# Designing a nanobody against ThiS

The target is the thiamine biosynthesis protein ThiS from Sporomusaceae.

Target sequence: MKLTLNGKEEEFVDGATVAALIKARGLNGACIVVEYNHAILKQDEWETVVLKPHDMLEIVSFVGGG

Starting nanobody, numbered sequentially along its chain: QVQLVESGGGLVQAGGSLRLSCTASGRTDDLKIYAWFRQAPGKEREFLATVVPRHDYIYYMDSVKGRFTISRDKGKNTVYLQMDSLKPEDTAVYYCTAAEGWNLEDQYWGQGTQVTVSS

Co-folded model of the target and the binder:
């Protein structure tokens, strides 16, 4: 399926959750902030939200170390 | 295009309080997220807390939750960090950061303000 991630069209496996997308992208950091279709998605919601075609995601990972 | 200036650091005794300020200037209308970091001598930079103004979303790391409080003054483009119950372990340079985009391409950092907590 195709969705928008940080302003770019990306393709992901059908039925994936937000949590699975974060893991597949190798995102790690002290804090990750997710905006899903114009709403903040808290971490305990990542595992339950199933991505749909044309969903819009904005993800920021704060990386503290140099 | 954006400058961040921290202020309010200094020397304080353990148990004391300080309020740090981070004032943004320049093209600030595009800033989507603010955060506070600190770096103690010999340690890696530590993320402390963040605020997303559009959603009134605030998140604190467990190390500072309950002692530190983020607030904002929209009219002054200023974010505050109120630090209470300070400990010698809180001694560090404190940095404000802000970003325009979610990819951190337009992330801005202040110069830092020193906080020293004596016993």
């Amino acid at each position: 399926m195709k969705l928008t991630l940080n302003g770019k069209e990306e393709e992901f496996v059908d039925g994936a959750t937000v949590a699975a997308l974060i893991k597949a992208r190798g995102l790690n950091g002290a804090c990750i902030v997710v905006e899903y279709n114009h709403a903040i998605l808290k971490q305990d919601e990542w595992e339950t939200v199933v991505l749909k075609p044309h969903d819009m995601l904005e993800i920021v990972s704060f990386v503290g170390g140099g | 295009q954006v400058q961040l200036v921290e202020s309010g650091g200094g020397l304080v005794q353990a148990g004391g309080s300080l309020r740090l300020s981070c004032t943004a200037s320049g093209r600030t209308d595009d800033l989507k997220i603010y955060a506070w970091f600190r770096q103690a001598p010999g340690k890696e930079r530590e993320f402390l807390a963040t605020v997303v103004p559009r959603h009134d979303y605030i998140y604190y790391m467990d190390s500072v939750k309950g002692r530190f409080t983020i607030s904002r003054d929209k009219g002054k483009n200023t974010v505050y960090l109120q630090m209470d119950s300070l400990k010698p372990e809180d001694t560090a340079v404190y940095y404000c950061t802000a970003a325009e985009g979610w990819n951190l391409e337009d992330q801005y950092w202040g110069q830092g303000t020193q906080v020293t907590v004596s016993s």

All structures and binding effects described here are computed, not measured.

## 1. I33W and N103L

What happens with I33W in the binder's CDR1 and N103L in CDR3? The pair is predicted to be tolerated. W33 keeps isoleucine's contact with target F62 and reaches V60, while L103 gives up a hydrogen bond to target N6. Gain and loss may cancel, and the parent stays.

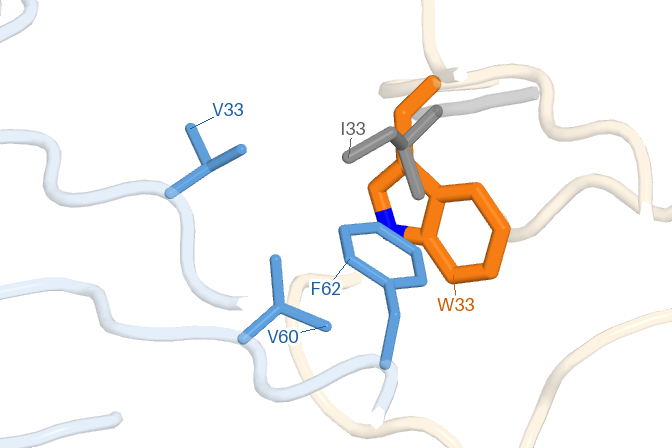
I33W beside target V33, V60 and F62, with the old side chain gray, the new one orange and the target's residues blue. Each close-up shows one of several predicted models, with close polar atoms joined by dashes; a bond that most other predictions lack is treated as absent in the text.

## 2. W102T

How does W102T in CDR3 fare? It is predicted to be damaging. The tryptophan lies across target V33, E35, E58, I59 and V60, and the mutant has no reliable binding orientation. Threonine is probably too small to cover these strand residues.

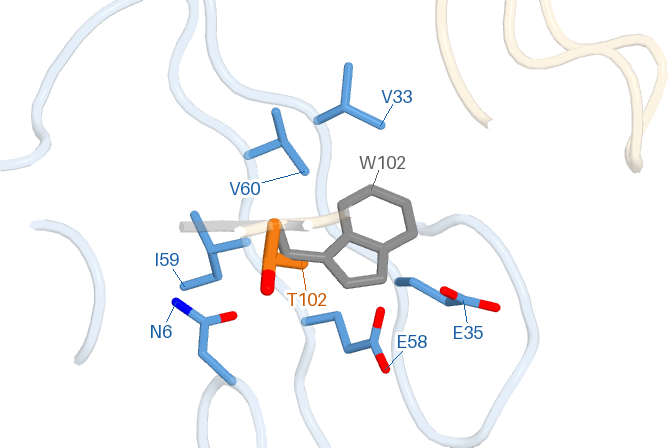
W102T with target N6, V33, E35, E58, I59 and V60.

## 3. R54N

And R54N, in CDR2? Computed binding goes down. Arginine forms a salt bridge with target E35, which a shorter, neutral asparagine cannot do. That may be why the mutant cannot be placed with confidence.

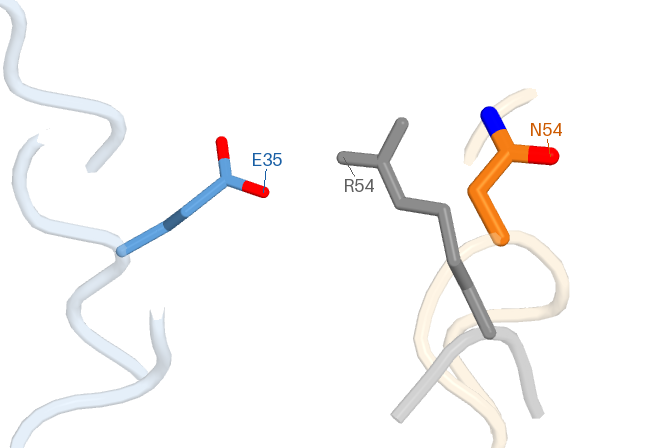
R54N with target E35.

## 4. T50I and R54Y

What do T50I and R54Y do together in CDR2? They are expected to hurt. In the parent, T50 touches target F62 and R54 pairs with target E35. The mutant's placement is uncertain, and either the added bulk or the lost charge could be responsible.

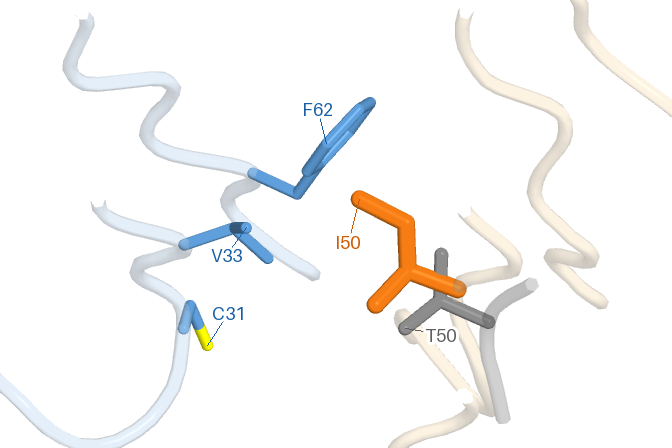
T50I with target C31, V33 and F62.

## 5. I33V and R54G

How about I33V with R54G? This is a poorer predicted binder, with no dependable docked arrangement. Valine shortens a side chain resting on target F62, and glycine removes the partner of target E35. The missing salt bridge is a likely cause, though the replacements are not separated.

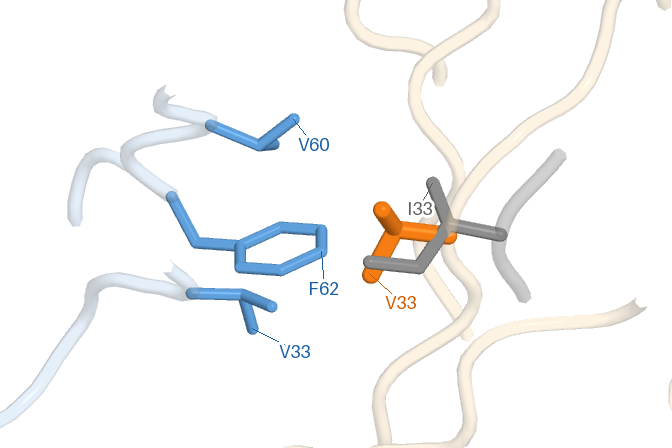
Binder I33V with target V33, V60 and F62.

## 6. H55S

What comes of H55S in CDR2? It is inferior by the score. Histidine hydrogen-bonds to target E35 and presses against both E35 and I40. Serine is polar too, but probably lacks the reach and ring surface, and the mutant finds no convincing fit.

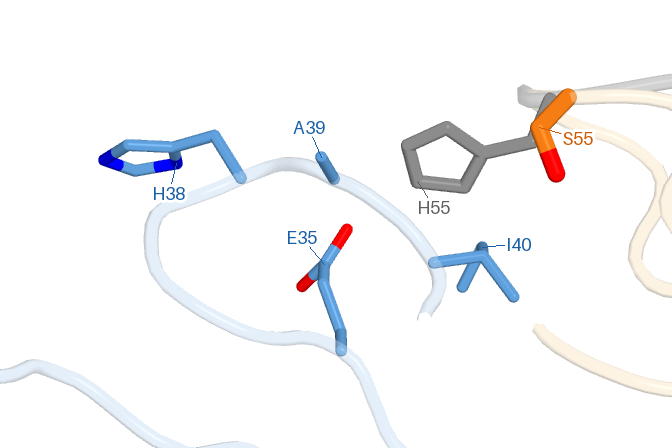
H55S with target E35, H38, A39 and I40.

## 7. A35L

What does the binder's CDR1 make of A35L? The replacement is predicted to be damaging. Alanine's methyl group already meets target F62, so leucine may crowd the aromatic ring. With the mutant's position unresolved, that remains an inference.

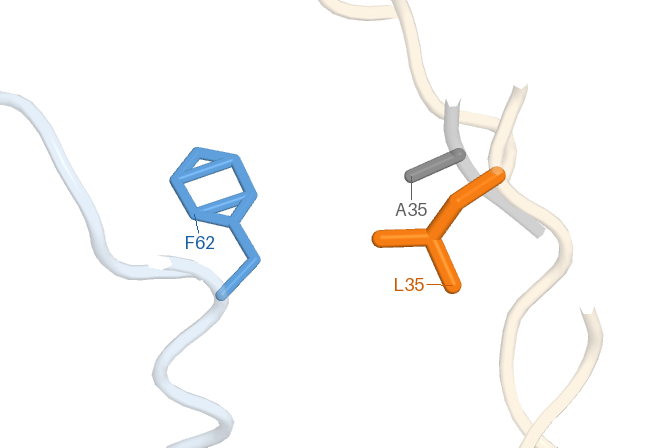
Binder A35L with target F62.

## 8. I33M

Does I33M change the picture? Computed binding is about level, so the parent stays. Methionine keeps target F62 and adds C31, V33 and V60. The nanobody shifts, its K32 forming a salt bridge with target E58 while its F47 and T50 leave F62. The new contacts seem to be traded for old ones.

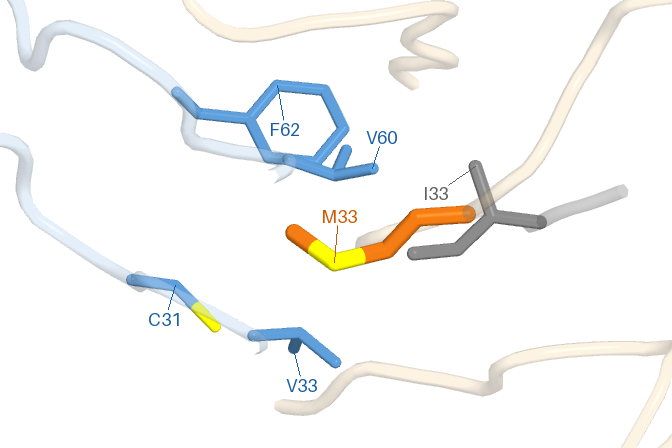
Binder I33M with target C31, V33, V60 and F62.

## 9. Y34L

What follows from Y34L in CDR1? Computed binding goes up sharply, and this mutant becomes the parent. Neither tyrosine nor leucine holds a lasting contact with the target. Elsewhere, binder Y59 moves from target C31 to A30, hydrogen-bonding to its backbone, and binder M61 takes over at C31. Leucine may act indirectly, by changing how the nanobody's own side chains settle.

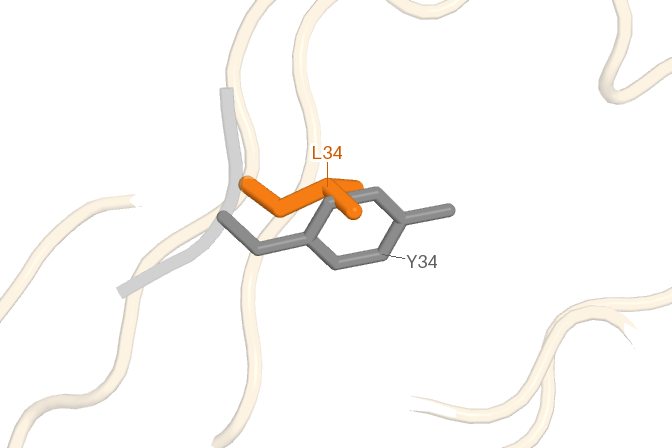
Y34L, with no target residue close enough to draw.

## 10. R54F

Where does R54F leave the new parent? It is a much poorer predicted binder. Arginine now has a hydrogen bond to target H38 as well as its salt bridge with E35. Phenylalanine can supply neither and makes no persistent contact, so bulk appears to be no substitute for charge.

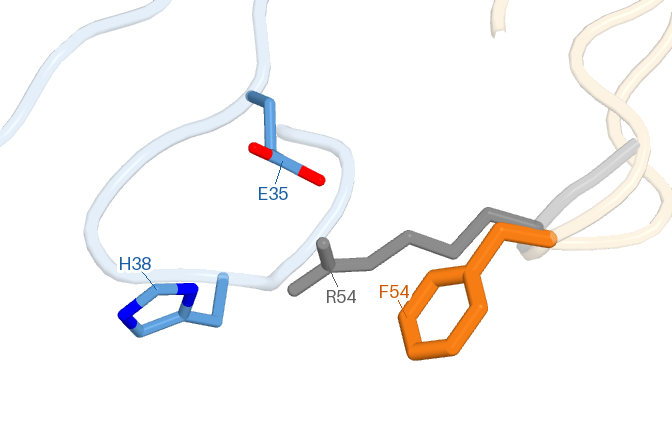
R54F with target E35 and H38.

## 11. P53V

What about P53V in CDR2? It is predicted to be advantageous and is carried forward. Neither residue steadily touches the target, but the neighboring binder V52 now meets target V33. Removing proline's backbone constraint may let the loop sit closer.

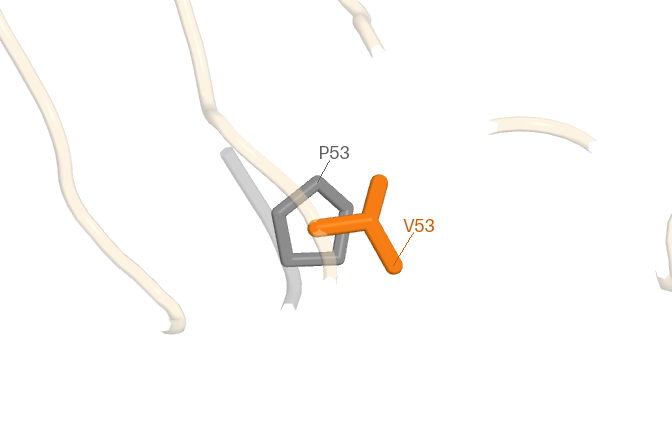
P53V, with no target residue near enough to show.

## 12. R54K

How does R54K compare? It is predicted to be tolerated, and the parent is unchanged. Lysine preserves the salt bridge with target E35 and hydrogen-bonds to H38. Set beside the uncharged replacements, this suggests that positive charge is what matters here.

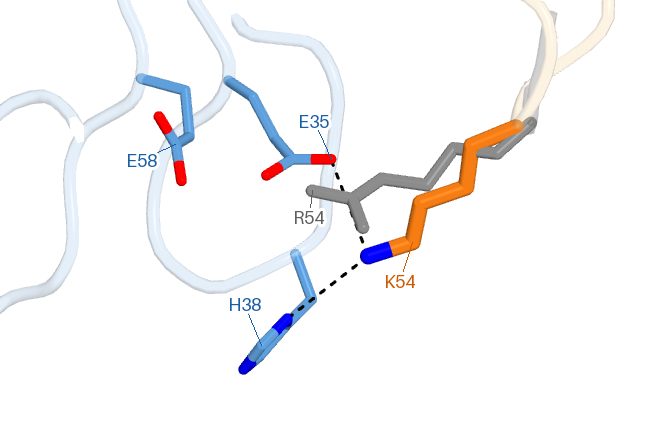
R54K with target E35, H38 and E58.

## 13. R54K and Q107A

And if R54K comes with Q107A in CDR3? The mutant is superior by the score, and both replacements enter the parent. K54 keeps the bridge to target E35, position 107 has no stable target contact before or after, and binder I33 loses touch with target V60. Since R54K alone was neutral, Q107A or the combination probably matters, but the contacts do not explain how.

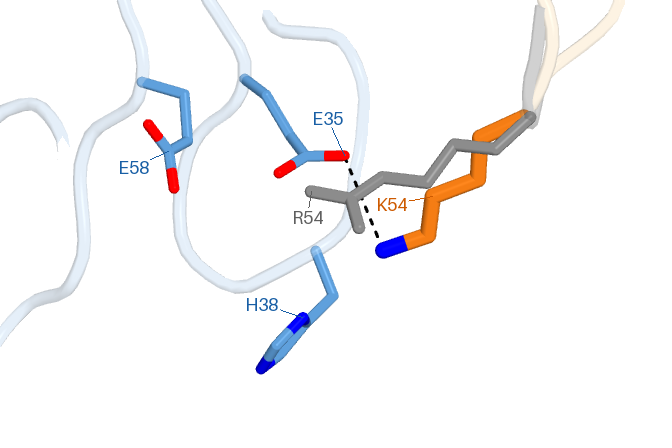
R54K, in the double mutant, with target E35, H38 and E58.

## 14. W102M

What is the effect of W102M? Computed binding goes down steeply. Of tryptophan's contacts with target V33, E35, E58, I59 and V60, methionine keeps only E58. The backbone hydrogen bond to target N6 also goes, and binder L104 leaves target V60. A flexible hydrophobic chain apparently cannot replace the broad, flat ring.

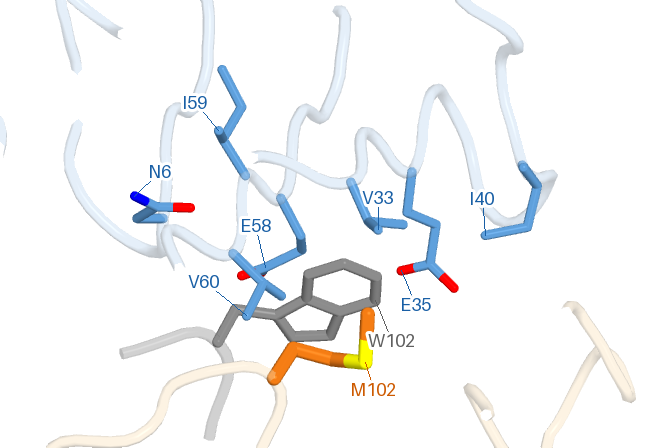
W102M with target N6, V33, E35, I40, E58, I59 and V60.

## 15. A35V

How does the binder respond to A35V? The replacement is predicted to be tolerated but is not kept. Valine touches target F62 as alanine does, and binder V52 gains target I40. There may be room for valine though not leucine, although the two were tried in different parents.

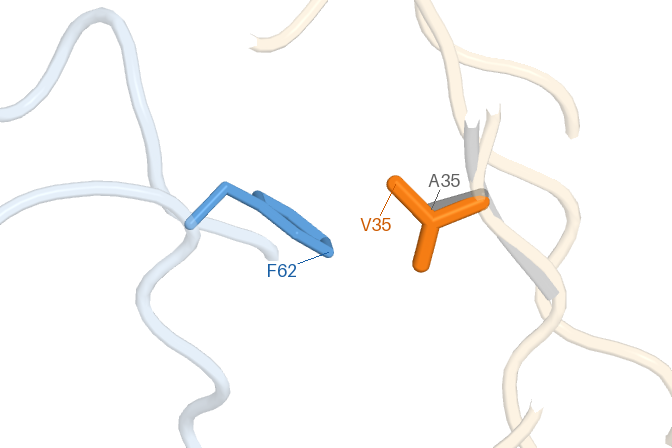
Binder A35V with target F62.

## 16. T50I

What does T50I do alone? It is expected to hurt badly. Isoleucine still touches target F62, and binder Y59 joins it, but binder I33, A35 and F37 all lose that ring. The larger side chain probably displaces F62 from the pocket they form.

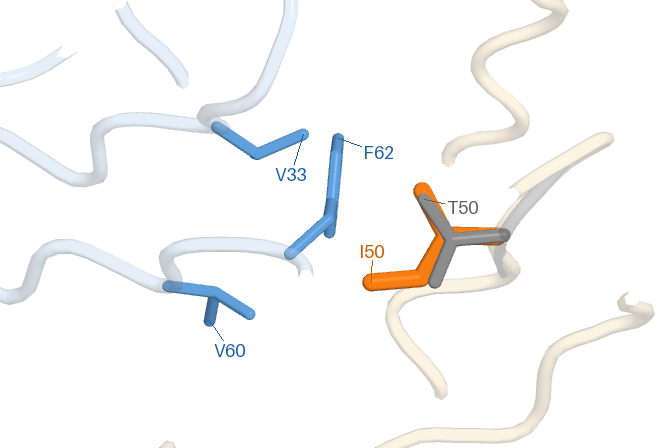
T50I with target V33, V60 and F62.

## 17. Y57K

What should we expect from Y57K in CDR2? This is a far poorer predicted binder, and no trustworthy complex emerges. Tyrosine covers the hydrophobic target residues V33 and I40. Lysine removes that ring and may bring a positive charge near target K42.

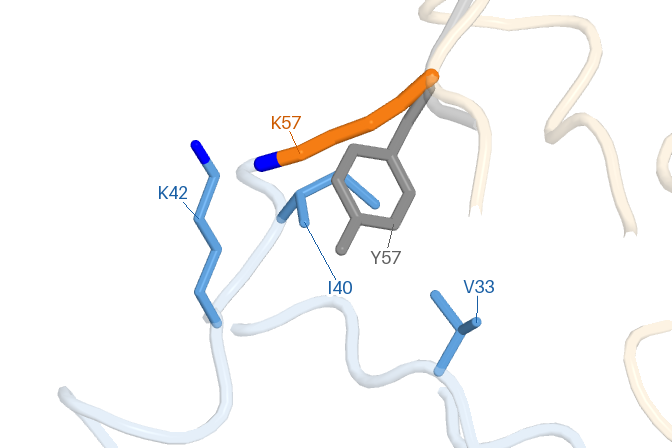
Y57K laid onto the parent's pose, with target V33, I40 and K42.

## 18. V52G and Y57F

How do V52G and Y57F fare together? They are predicted to be severely damaging, leaving the binding orientation in doubt. In the parent, V52 rests on target V33, and Y57 on V33 and I40. Glycine removes a side chain and may loosen the loop, while phenylalanine drops a hydroxyl. Neither can be singled out.

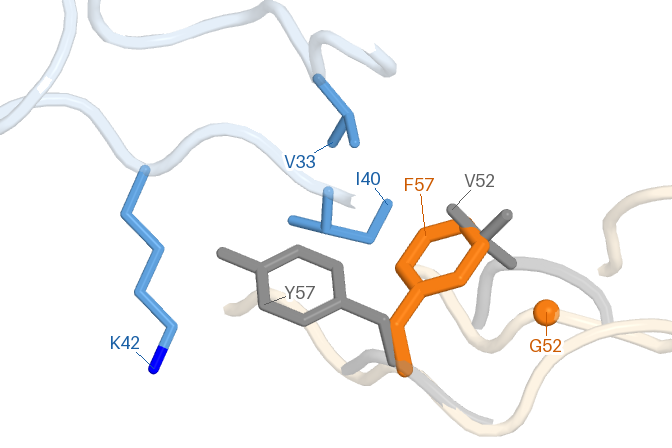
Y57F and V52G laid onto the parent's pose, with target V33, I40 and K42.

## What the target wants

The best design carries Y34L, P53V, R54K and Q107A. It is a far better predicted binder than the start, with a moderately confident interface.

Final sequence: QVQLVESGGGLVQAGGSLRLSCTASGRTDDLKILAWFRQAPGKEREFLATVVVKHDYIYYMDSVKGRFTISRDKGKNTVYLQMDSLKPEDTAVYYCTAAEGWNLEDAYWGQGTQVTVSS

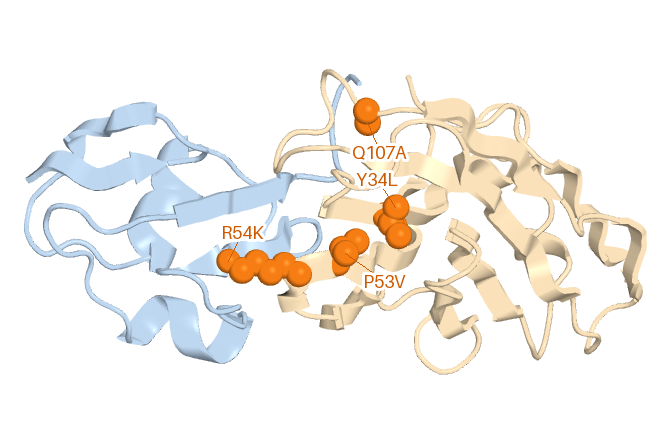
The final complex, target pale blue and binder pale orange, with side chains that differ from the start as orange spheres.

The predictions favor a snug pocket around target F62, built from binder I33, A35, F37, F47, T50 and L104. Position 33 accepts larger hydrophobic side chains, but 35 and 50 are best kept small. Binder W102 supplies a broad aromatic ring across the target's strands. Target E35 calls for lysine or arginine at binder position 54, with H55 hydrogen-bonding alongside. Binder V52 and Y57 give nonpolar cover to target V33, with Y57 also reaching I40, while Y59 and M61 hold the target's A30 and C31 loop.

The predictions argue against shrinking the binder's W102 or H55, removing the charge at 54, putting lysine at 57, or crowding target F62. They also favor exploring just outside the interface, since every improved mutant changes a position with no steady target contact of its own.